Interviewer: The target is a tail completion protein from a prokaryotic dsDNA virus, possibly just one domain of it: METNNLERYLESFGKYIVKQARTNLTKGKKNVDKNLYNSLSFKVVEDSGGFTLKLYMSDYGKYVDKGVSGTKKAQKYTDYKGETKTTPYKRAKQPPSGLIERWIKKRGIRGRVDKKWKSAGNKGGQFITDKSFAFLISRSIKFNGTKGISFFQRPLMLGLKRFRNEMLSAVKKDILNTLDKAPNTTVK

The starting design is a 65-residue minibinder: DDDDDKVEDDKNTLRLTVTSRFSFEKTSDDGTPETLIVTVTITITIDKETGEIELTLFLTFTFTS

Here is the predicted structure of the unmutated complex.
Amino acid sequence: METNNLERYLESFGKYIVKQARTNLTKGKKNVDKNLYNSLSFKVVEDSGGFTLKLYMSDYGKYVDKGVSGTKKAQKYTDYKGETKTTPYKRAKQPPSGLIERWIKKRGIRGRVDKKWKSAGNKGGQFITDKSFAFLISRSIKFNGTKGISFFQRPLMLGLKRFRNEMLSAVKKDILNTLDKAPNTTVK
Amino acid sequence: DDDDDKVEDDKNTLRLTVTSRFSFEKTSDDGTPETLIVTVTITITIDKETGEIELTLFLTFTFTS
Repeated sequence: METNNLERYLESFGKYIVKQARTNLTKGKKNVDKNLYNSLSFKVVEDSGGFTLKLYMSDYGKYVDKGVSGTKKAQKYTDYKGETKTTPYKRAKQPPSGLIERWIKKRGIRGRVDKKWKSAGNKGGQFITDKSFAFLISRSIKFNGTKGISFFQRPLMLGLKRFRNEMLSAVKKDILNTLDKAPNTTVK
Repeated sequence: DDDDDKVEDDKNTLRLTVTSRFSFEKTSDDGTPETLIVTVTITITIDKETGEIELTLFLTFTFTS
């Protein structure tokens, strides 16, 4: 039996997931260098027993999707079923502050000394260097972790609501095409 | 279409087994209607860490008259 409609459907589903994941990264402001955005791809692989839809992203993507717990705070994400889960990724390492510095410069984000800290010898309301701000952000990530934004889980959730019926419709078309090559076949 | 879905939700893996039946009519050369029932069983395995989806398809064919 040829499975062209099933394969086409799986290609369409993969395209949907990647497109929606990219949109979610843009909404979540996680697209500073577009490295994660551009790393998103998919492939449908036919095997002797069926198909595998493979989804590709940079290794960093899973930490953005599900978050990472810090040393002081457990982090959560919303899974593909819409349920709040604790991330399986623990012990957020302090990310390289140079990467953070590049990101804040690209976004035009600047840190300021808190005005409440004037009595502690700080100059409230003044900008700190991008390097110092990046270090403070980096250390905060180590202690608190990062919340997951579910950029991949959400499109999987929405897609799976219709996946069963749409997949079976494609399979039915492939069965029909096979049977149409046999004489006297009618779909009831 | 009669459906019989089974869900297995483990720590690392979600497995869905979908069973559906399609009925097709075939008219033989003498005009006698024949019914072909195709039972489709699809096993969908989702790796919860990577999001990889593996799909296997199994069909059985049953003829009735």

Where do they meet?

Designer: The binder's fourth strand pairs with the target strand around F51 and L53. Its second and third strands cover a largely hydrophobic helical surface, from target L160 to L179. All structures and effects here come from computational prediction, and no experiment confirms them.

Interviewer: Take V18I and F24L, both on the second strand. What happens?

Designer: Predicted affinity is essentially unchanged. Binder I18 rests against target R164, as the valine does. Binder F24 reaches target I175, L176, L179 and V187, whereas the smaller leucine keeps only L176, and binder V38 loses target I175. That thinner packing has no evident cost. The starting design stays.

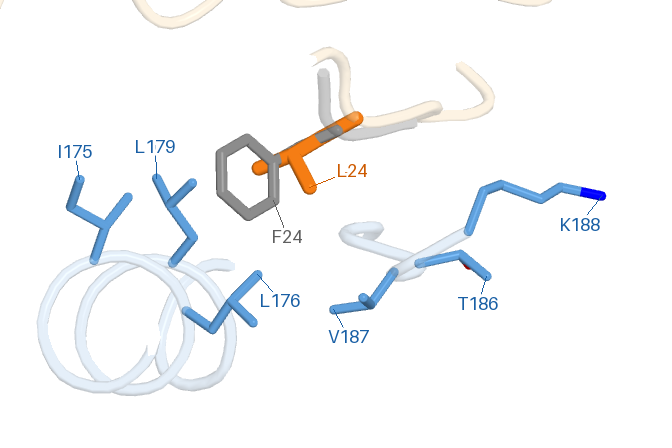
F24L beside target I175, L176, L179 and V187, with the old side chain gray, the new one orange and target residues blue. Throughout, dashed lines are the polar contacts of just the one model drawn; some don't hold up in repeat predictions, and the text doesn't count them.

Interviewer: What about T27D, D29E and E52F?

Designer: This mutant is expected to hurt binding. Originally, binder T27 and D29 hydrogen-bond to target N184, and binder E52 lies against target T52 and K54. A phenylalanine may suit those polar neighbors poorly, but the mutant cannot be placed reliably, so its contacts are unknown.

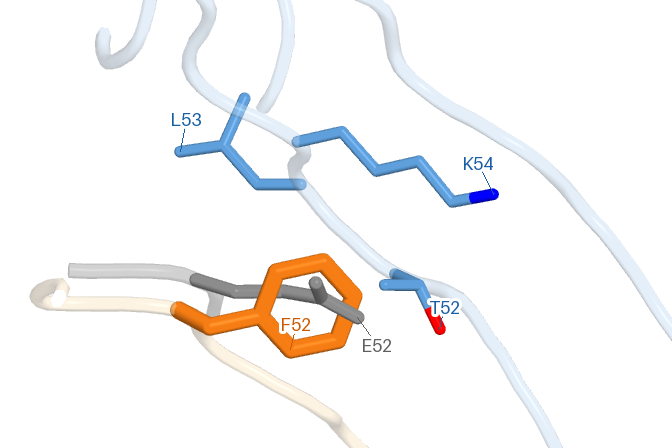
E52F with target T52, L53 and K54.

Interviewer: And F24L with K26Y and I53V?

Designer: Predicted binding is weaker, and the placement is uncertain. Binder K26 only grazes the target's tail, while binder I53 sits against target L53 and pairs with its backbone. Since F24L is tolerated alongside V18I, suspicion falls on the other mutations or the combination.

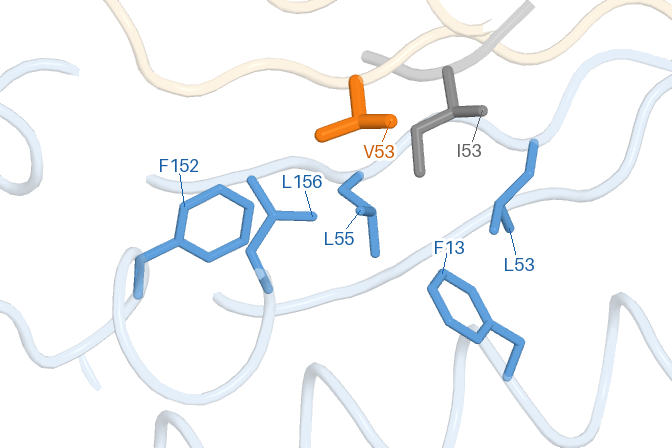
I53V with target F13, L53, L55 and F152.

Interviewer: Suppose we combine F24I, T27Q and L36Y.

Designer: The modelled interaction stays about as strong. Binder I24 keeps target L176 and L179, Q27 gives up the backbone hydrogen bond to target N184, and Y36 lacks the leucine's contact with target L179. This end of the interface seems to have some slack. The starting design remains in place.

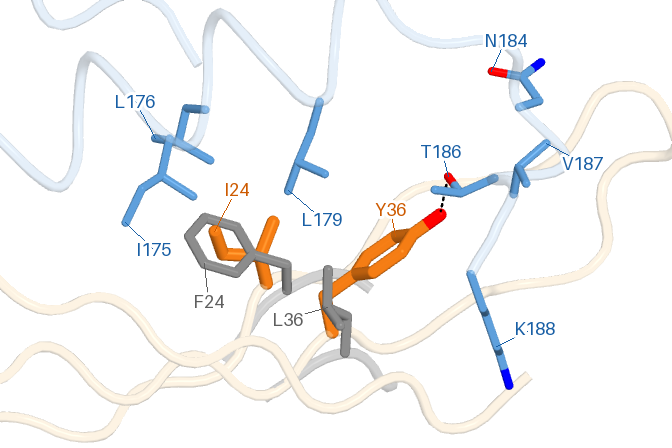
F24I and L36Y with target I175, L176, L179 and N184.

Interviewer: How do E52D and E54Y, on the fourth strand, fare?

Designer: Predicted affinity increases. The shorter binder D52 lets go of target T52, stays against K54 and hydrogen-bonds to the backbone of target L55. Binder Y54 settles onto target T52, which the glutamate only brushes, and binder L55 gains target L10. A broad ring plausibly covers the neighboring strand better, though either mutation could be responsible. This becomes the best design so far.

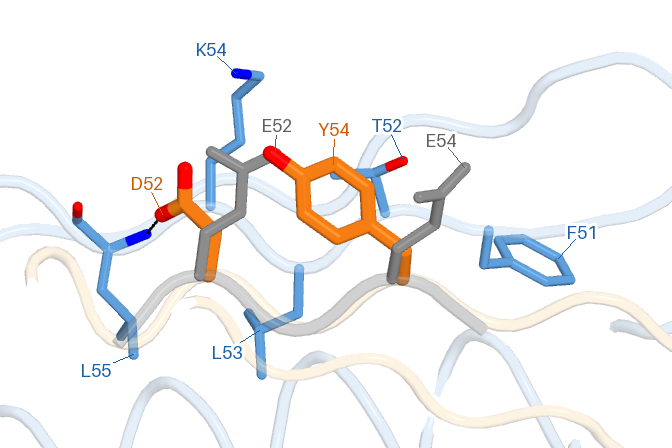
E52D and E54Y with target T52, K54 and L55.

Interviewer: Building on that, what do V18S, K26G and I53V do?

Designer: They are predicted to destabilize the complex, and no dependable arrangement emerges. Each removes hydrocarbon: binder V18 lies along target R164, K26 skims the tail, and I53 now touches target F13 as well as L53. Glycine may also loosen the binder's strand.

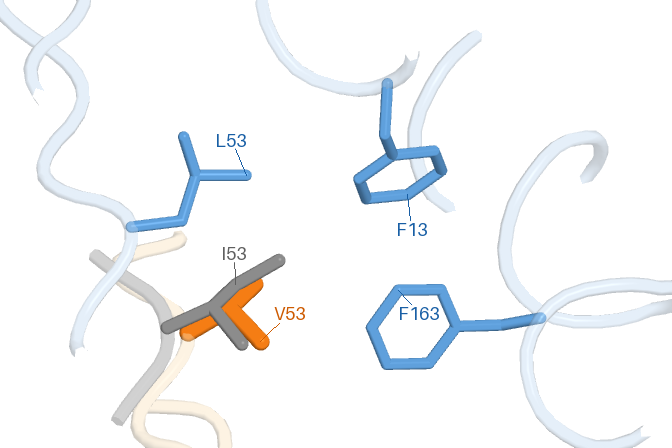
I53V with target F13, L53 and F163.

Interviewer: And V18S paired with F58R?

Designer: The modelled interaction gets weaker, with the binder's position unresolved. Binder F58 has no consistent partner on the target, so lost contacts cannot explain a cost there. Serine at 18 might cover the nonpolar stem of target R164 less well than valine or isoleucine.

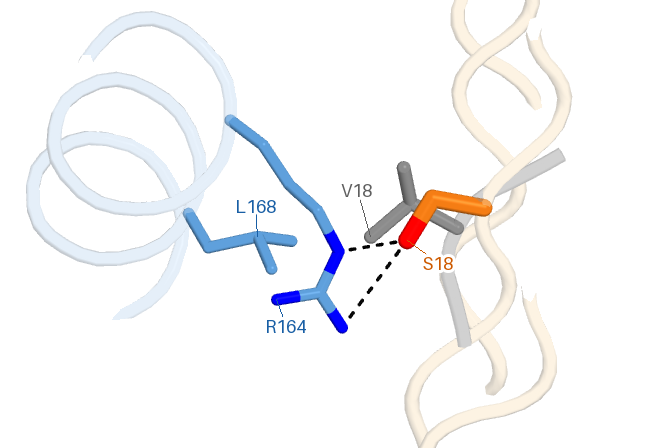
V18S with target R164 and L168.

Interviewer: What if F58R comes with I53V instead?

Designer: Predicted affinity decreases, again without a trustworthy structure. Valine offers target F13 and L53 one carbon less than isoleucine, but neither mutation appears alone, so the blame cannot be assigned.

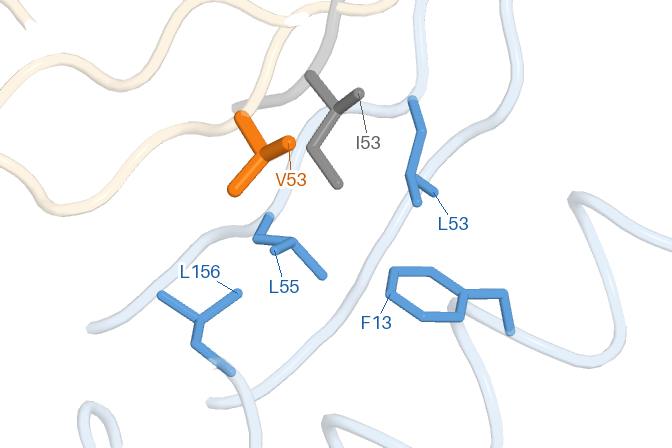
I53V with target F13, L53, L55 and L156.

Interviewer: What comes of S20V, F24W and G51I?

Designer: Predicted binding is much weaker. All three add bulk: binder S20 meets target L168, F24 sits among target K172, I175, L176 and L179, and G51 lies close to target L55 and F152. Crowding is plausible, but the mutant's placement is too uncertain to show it.

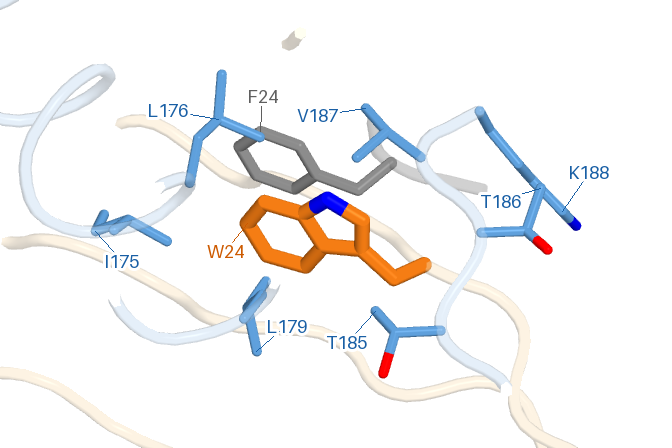
F24W with target I175, L176, L179 and V187.

Interviewer: How about F22M, I42L and F61P?

Designer: Together they are predicted to stabilize the complex. Binder M22 keeps target L168 and K172 but loses I175, L42 touches target M167 as the isoleucine does, and position 61 stays uninvolved. Binder L55 trades target L10 and F163 for L6, and binder V38 loses target I175. These contacts don't explain the gain, but all three mutations carry forward in the best design so far.

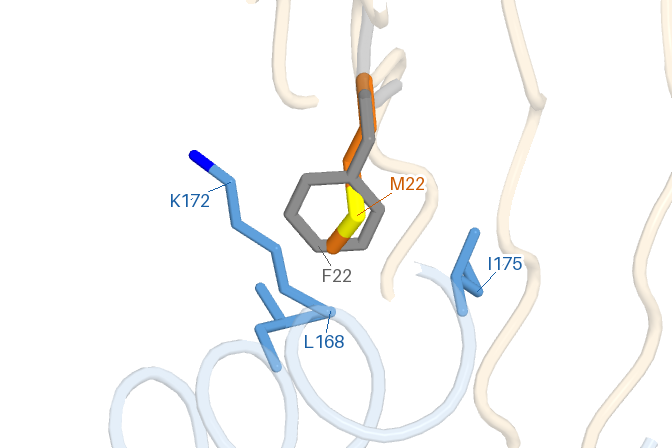
F22M with target L168, K172 and I175.

Interviewer: From there, what is the effect of D3E, F24L and Y54D?

Designer: Predicted affinity decreases sharply, and the binder finds no clear placement. Beforehand, binder D3 forms a salt bridge with target R164, F24 lies on the helix, and Y54 covers target T52. Glutamate keeps the charge and leucine at 24 is tolerated earlier, so losing the tyrosine is a reasonable, unproven suspect.

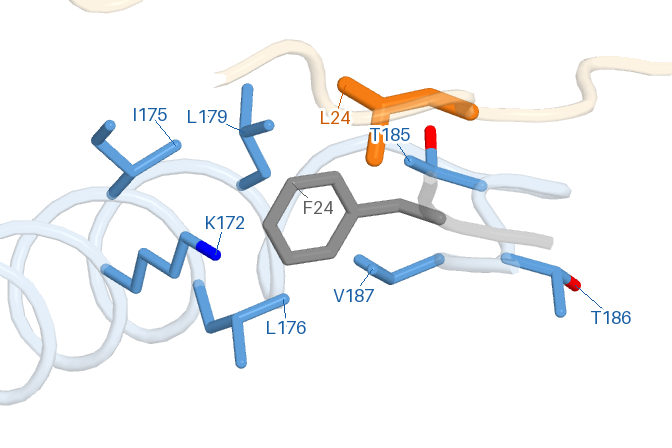
F24L with target K172, I175, L176 and L179.

Interviewer: And D9S, I53M and L55D?

Designer: That set is expected to hurt a great deal. Binder D9 has a salt bridge to target K81, I53 nestles against target F13, L53 and F163, and L55 against target L6, F51 and M167. The mutant's structure is unreliable, but aspartate at 55 would put a charge among hydrophobic side chains, which is usually costly.

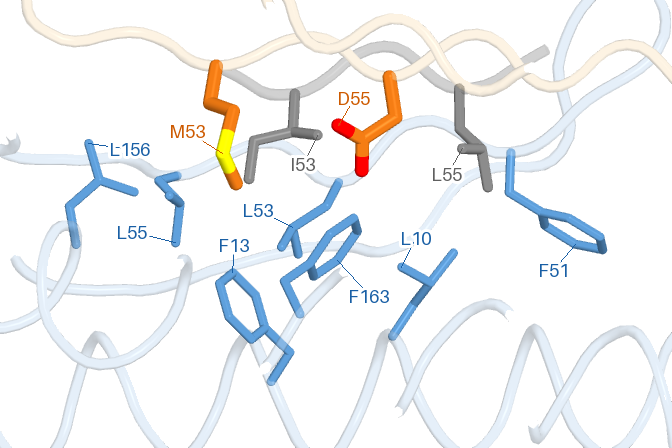
L55D and I53M with target L10, F13, F51, L53 and F163.

Interviewer: What do E25V, K26G and Y54E give?

Designer: Weaker predicted binding. Position 25 has little contact either way, binder G26 loses the lysine's contact with target P183, and E54 only skims target T52. Binder V38 regains target I175 while L59 loses it. The result fits a useful tyrosine at 54, though the glycine could matter too.

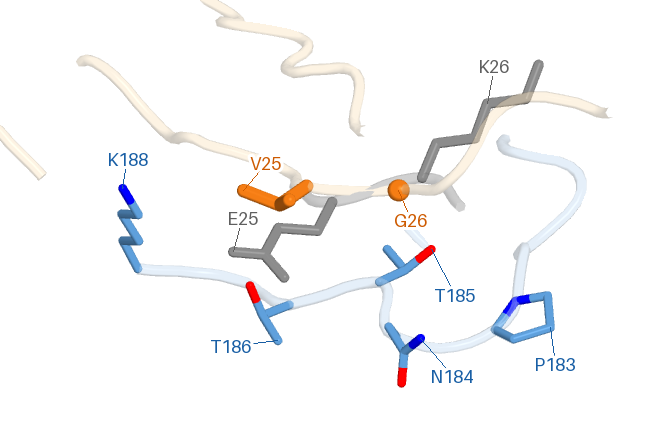
K26G and E25V with target P183, T186 and K188.

Interviewer: What happens with I46F, I53V and L57I?

Designer: The modelled interaction gets stronger, and the binder shifts, its fourth strand sliding two residues along the target's. Binder V53 now pairs with the backbone of target L55 and touches F152. Binder I57 leaves target V171, pairs with target F51 and reaches into L6, L10, F163 and M167. Binder F46 moves from target L160 to Y80, which binder L16 also meets. Binder S20 gains a hydrogen bond to target R164, while D3 and D5 lose contact with it.

This is now the best design so far. I53V also occurs in three mutants with weaker predicted binding, so its effect may depend on its companions and on the strand alignment.

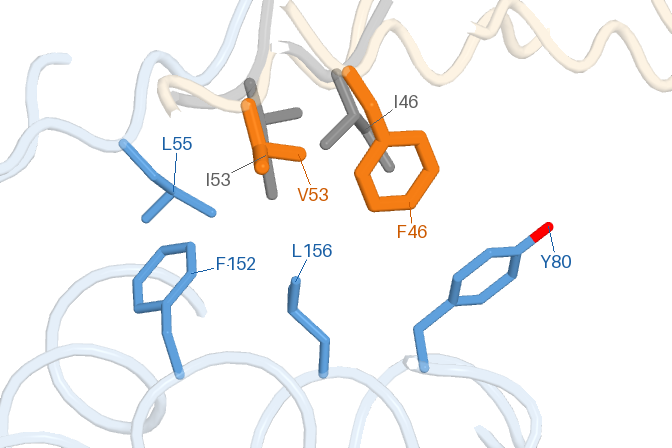
I53V and I46F with target L55, Y80 and F152, the preceding binder overlaid on the mutant's pose.

Interviewer: In that arrangement, what about F24Q, V40G and V53F?

Designer: They are predicted to destabilize the complex severely, leaving no credible placement. Glutamine puts a polar group into the patch around target I175 and L179, and glycine removes the side chain covering target M167 and L168. Phenylalanine may overfill the valine's space beside target L55 and F152. Any of these could contribute.

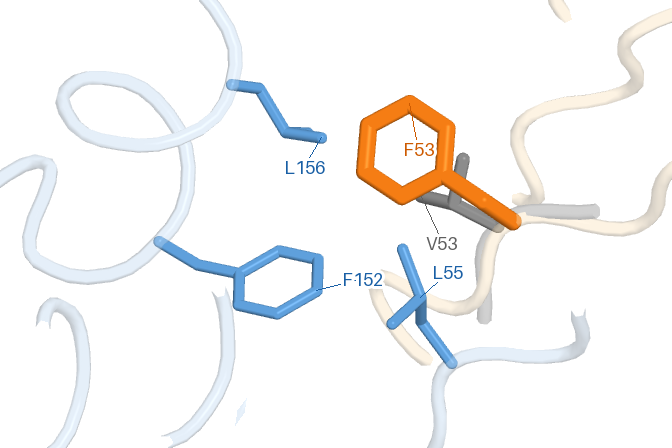
V53F with target L55, F152 and L156, the mutant overlaid on the preceding design's pose.

Interviewer: And S20A, L36T and Y54N?

Designer: Predicted affinity decreases greatly. Binder A20 keeps target L168 but has no hydroxyl to bond with R164. Binder T36 loses target L179, and N54 only brushes target K54, against which the tyrosine rests. Binder L16 and F46 also lose target Y80, and new contacts from binder D3 and T27 apparently don't compensate. Losing L179 is tolerated in the L36Y mutant, so the other losses may matter more.

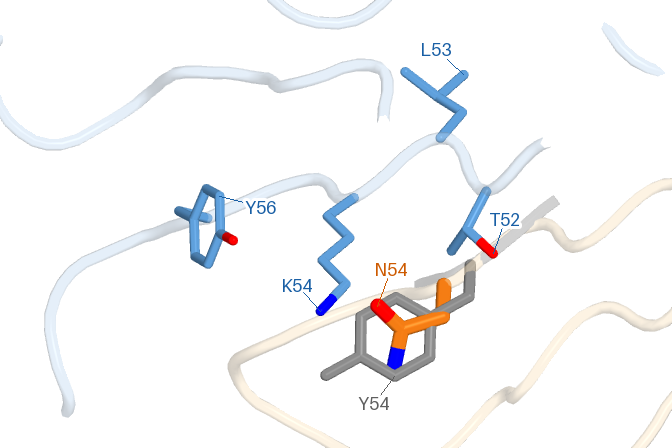
Y54N with target T52, L53, K54 and Y56.

Interviewer: What about E25R, F46A and L59Q?

Designer: The modelled interaction gets far weaker. Binder R25 loses the glutamate's backbone pairing with target T186 and brings a positive charge near K188. Binder A46 no longer reaches target Y80, and Q59 keeps target V171 but loses the backbone bond to G49. Binder L16, S20 and I57 lose contacts too. Despite some gains elsewhere, the interface seems to loosen in several places.

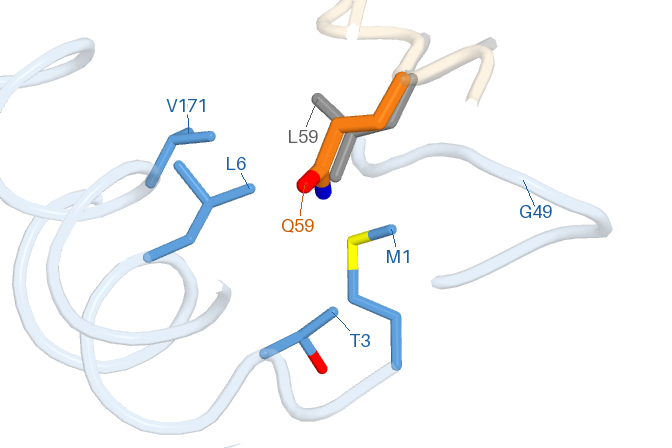
L59Q with target M1, L6, G49 and V171.

Interviewer: Which design comes out best overall?

Designer: The one carrying F22M, I42L, I46F, E52D, I53V, E54Y, L57I and F61P. Its predicted binding is far stronger than the starting design's, and its interface is modelled with confidence: DDDDDKVEDDKNTLRLTVTSRMSFEKTSDDGTPETLIVTVTLTITFDKETGDVYLTIFLTPTFTS

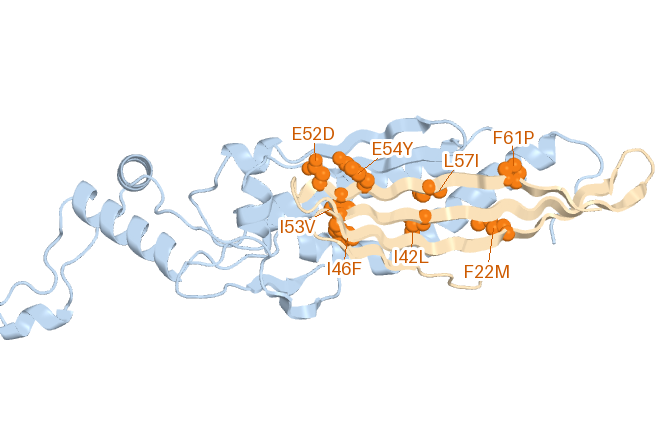
The whole final complex, with the target pale blue, the binder pale orange and side chains that differ from the start as orange spheres.

Interviewer: So what does this target want from a binder?

Designer: The predictions favor a strand that extends the target's sheet, with binder 53, 55, 57 and 59 pairing with target L55, L53, F51 and G49. Those positions carry aliphatic side chains, with binder L55 and I57 reaching the cluster around target L10, F13 and F163. On the strand's other face, the preferred combination is aspartate at 52 and tyrosine at 54.

They also favor hydrophobic binder residues at 22, 24, 40, 42 and 44 along the helical surface, serine at 20 for target R164, and phenylalanine at 46 for target Y80. Position 24 accepts leucine or isoleucine in the starting context.

Mutants predicted to bind more weakly warn against charged or polar groups at 24, 55 and 59, large rings at 24 beyond phenylalanine or at 53, stripping the side chain at 40 or 46, and replacing the tyrosine at 54. Because the mutations always come in groups, these preferences are inferences from combinations.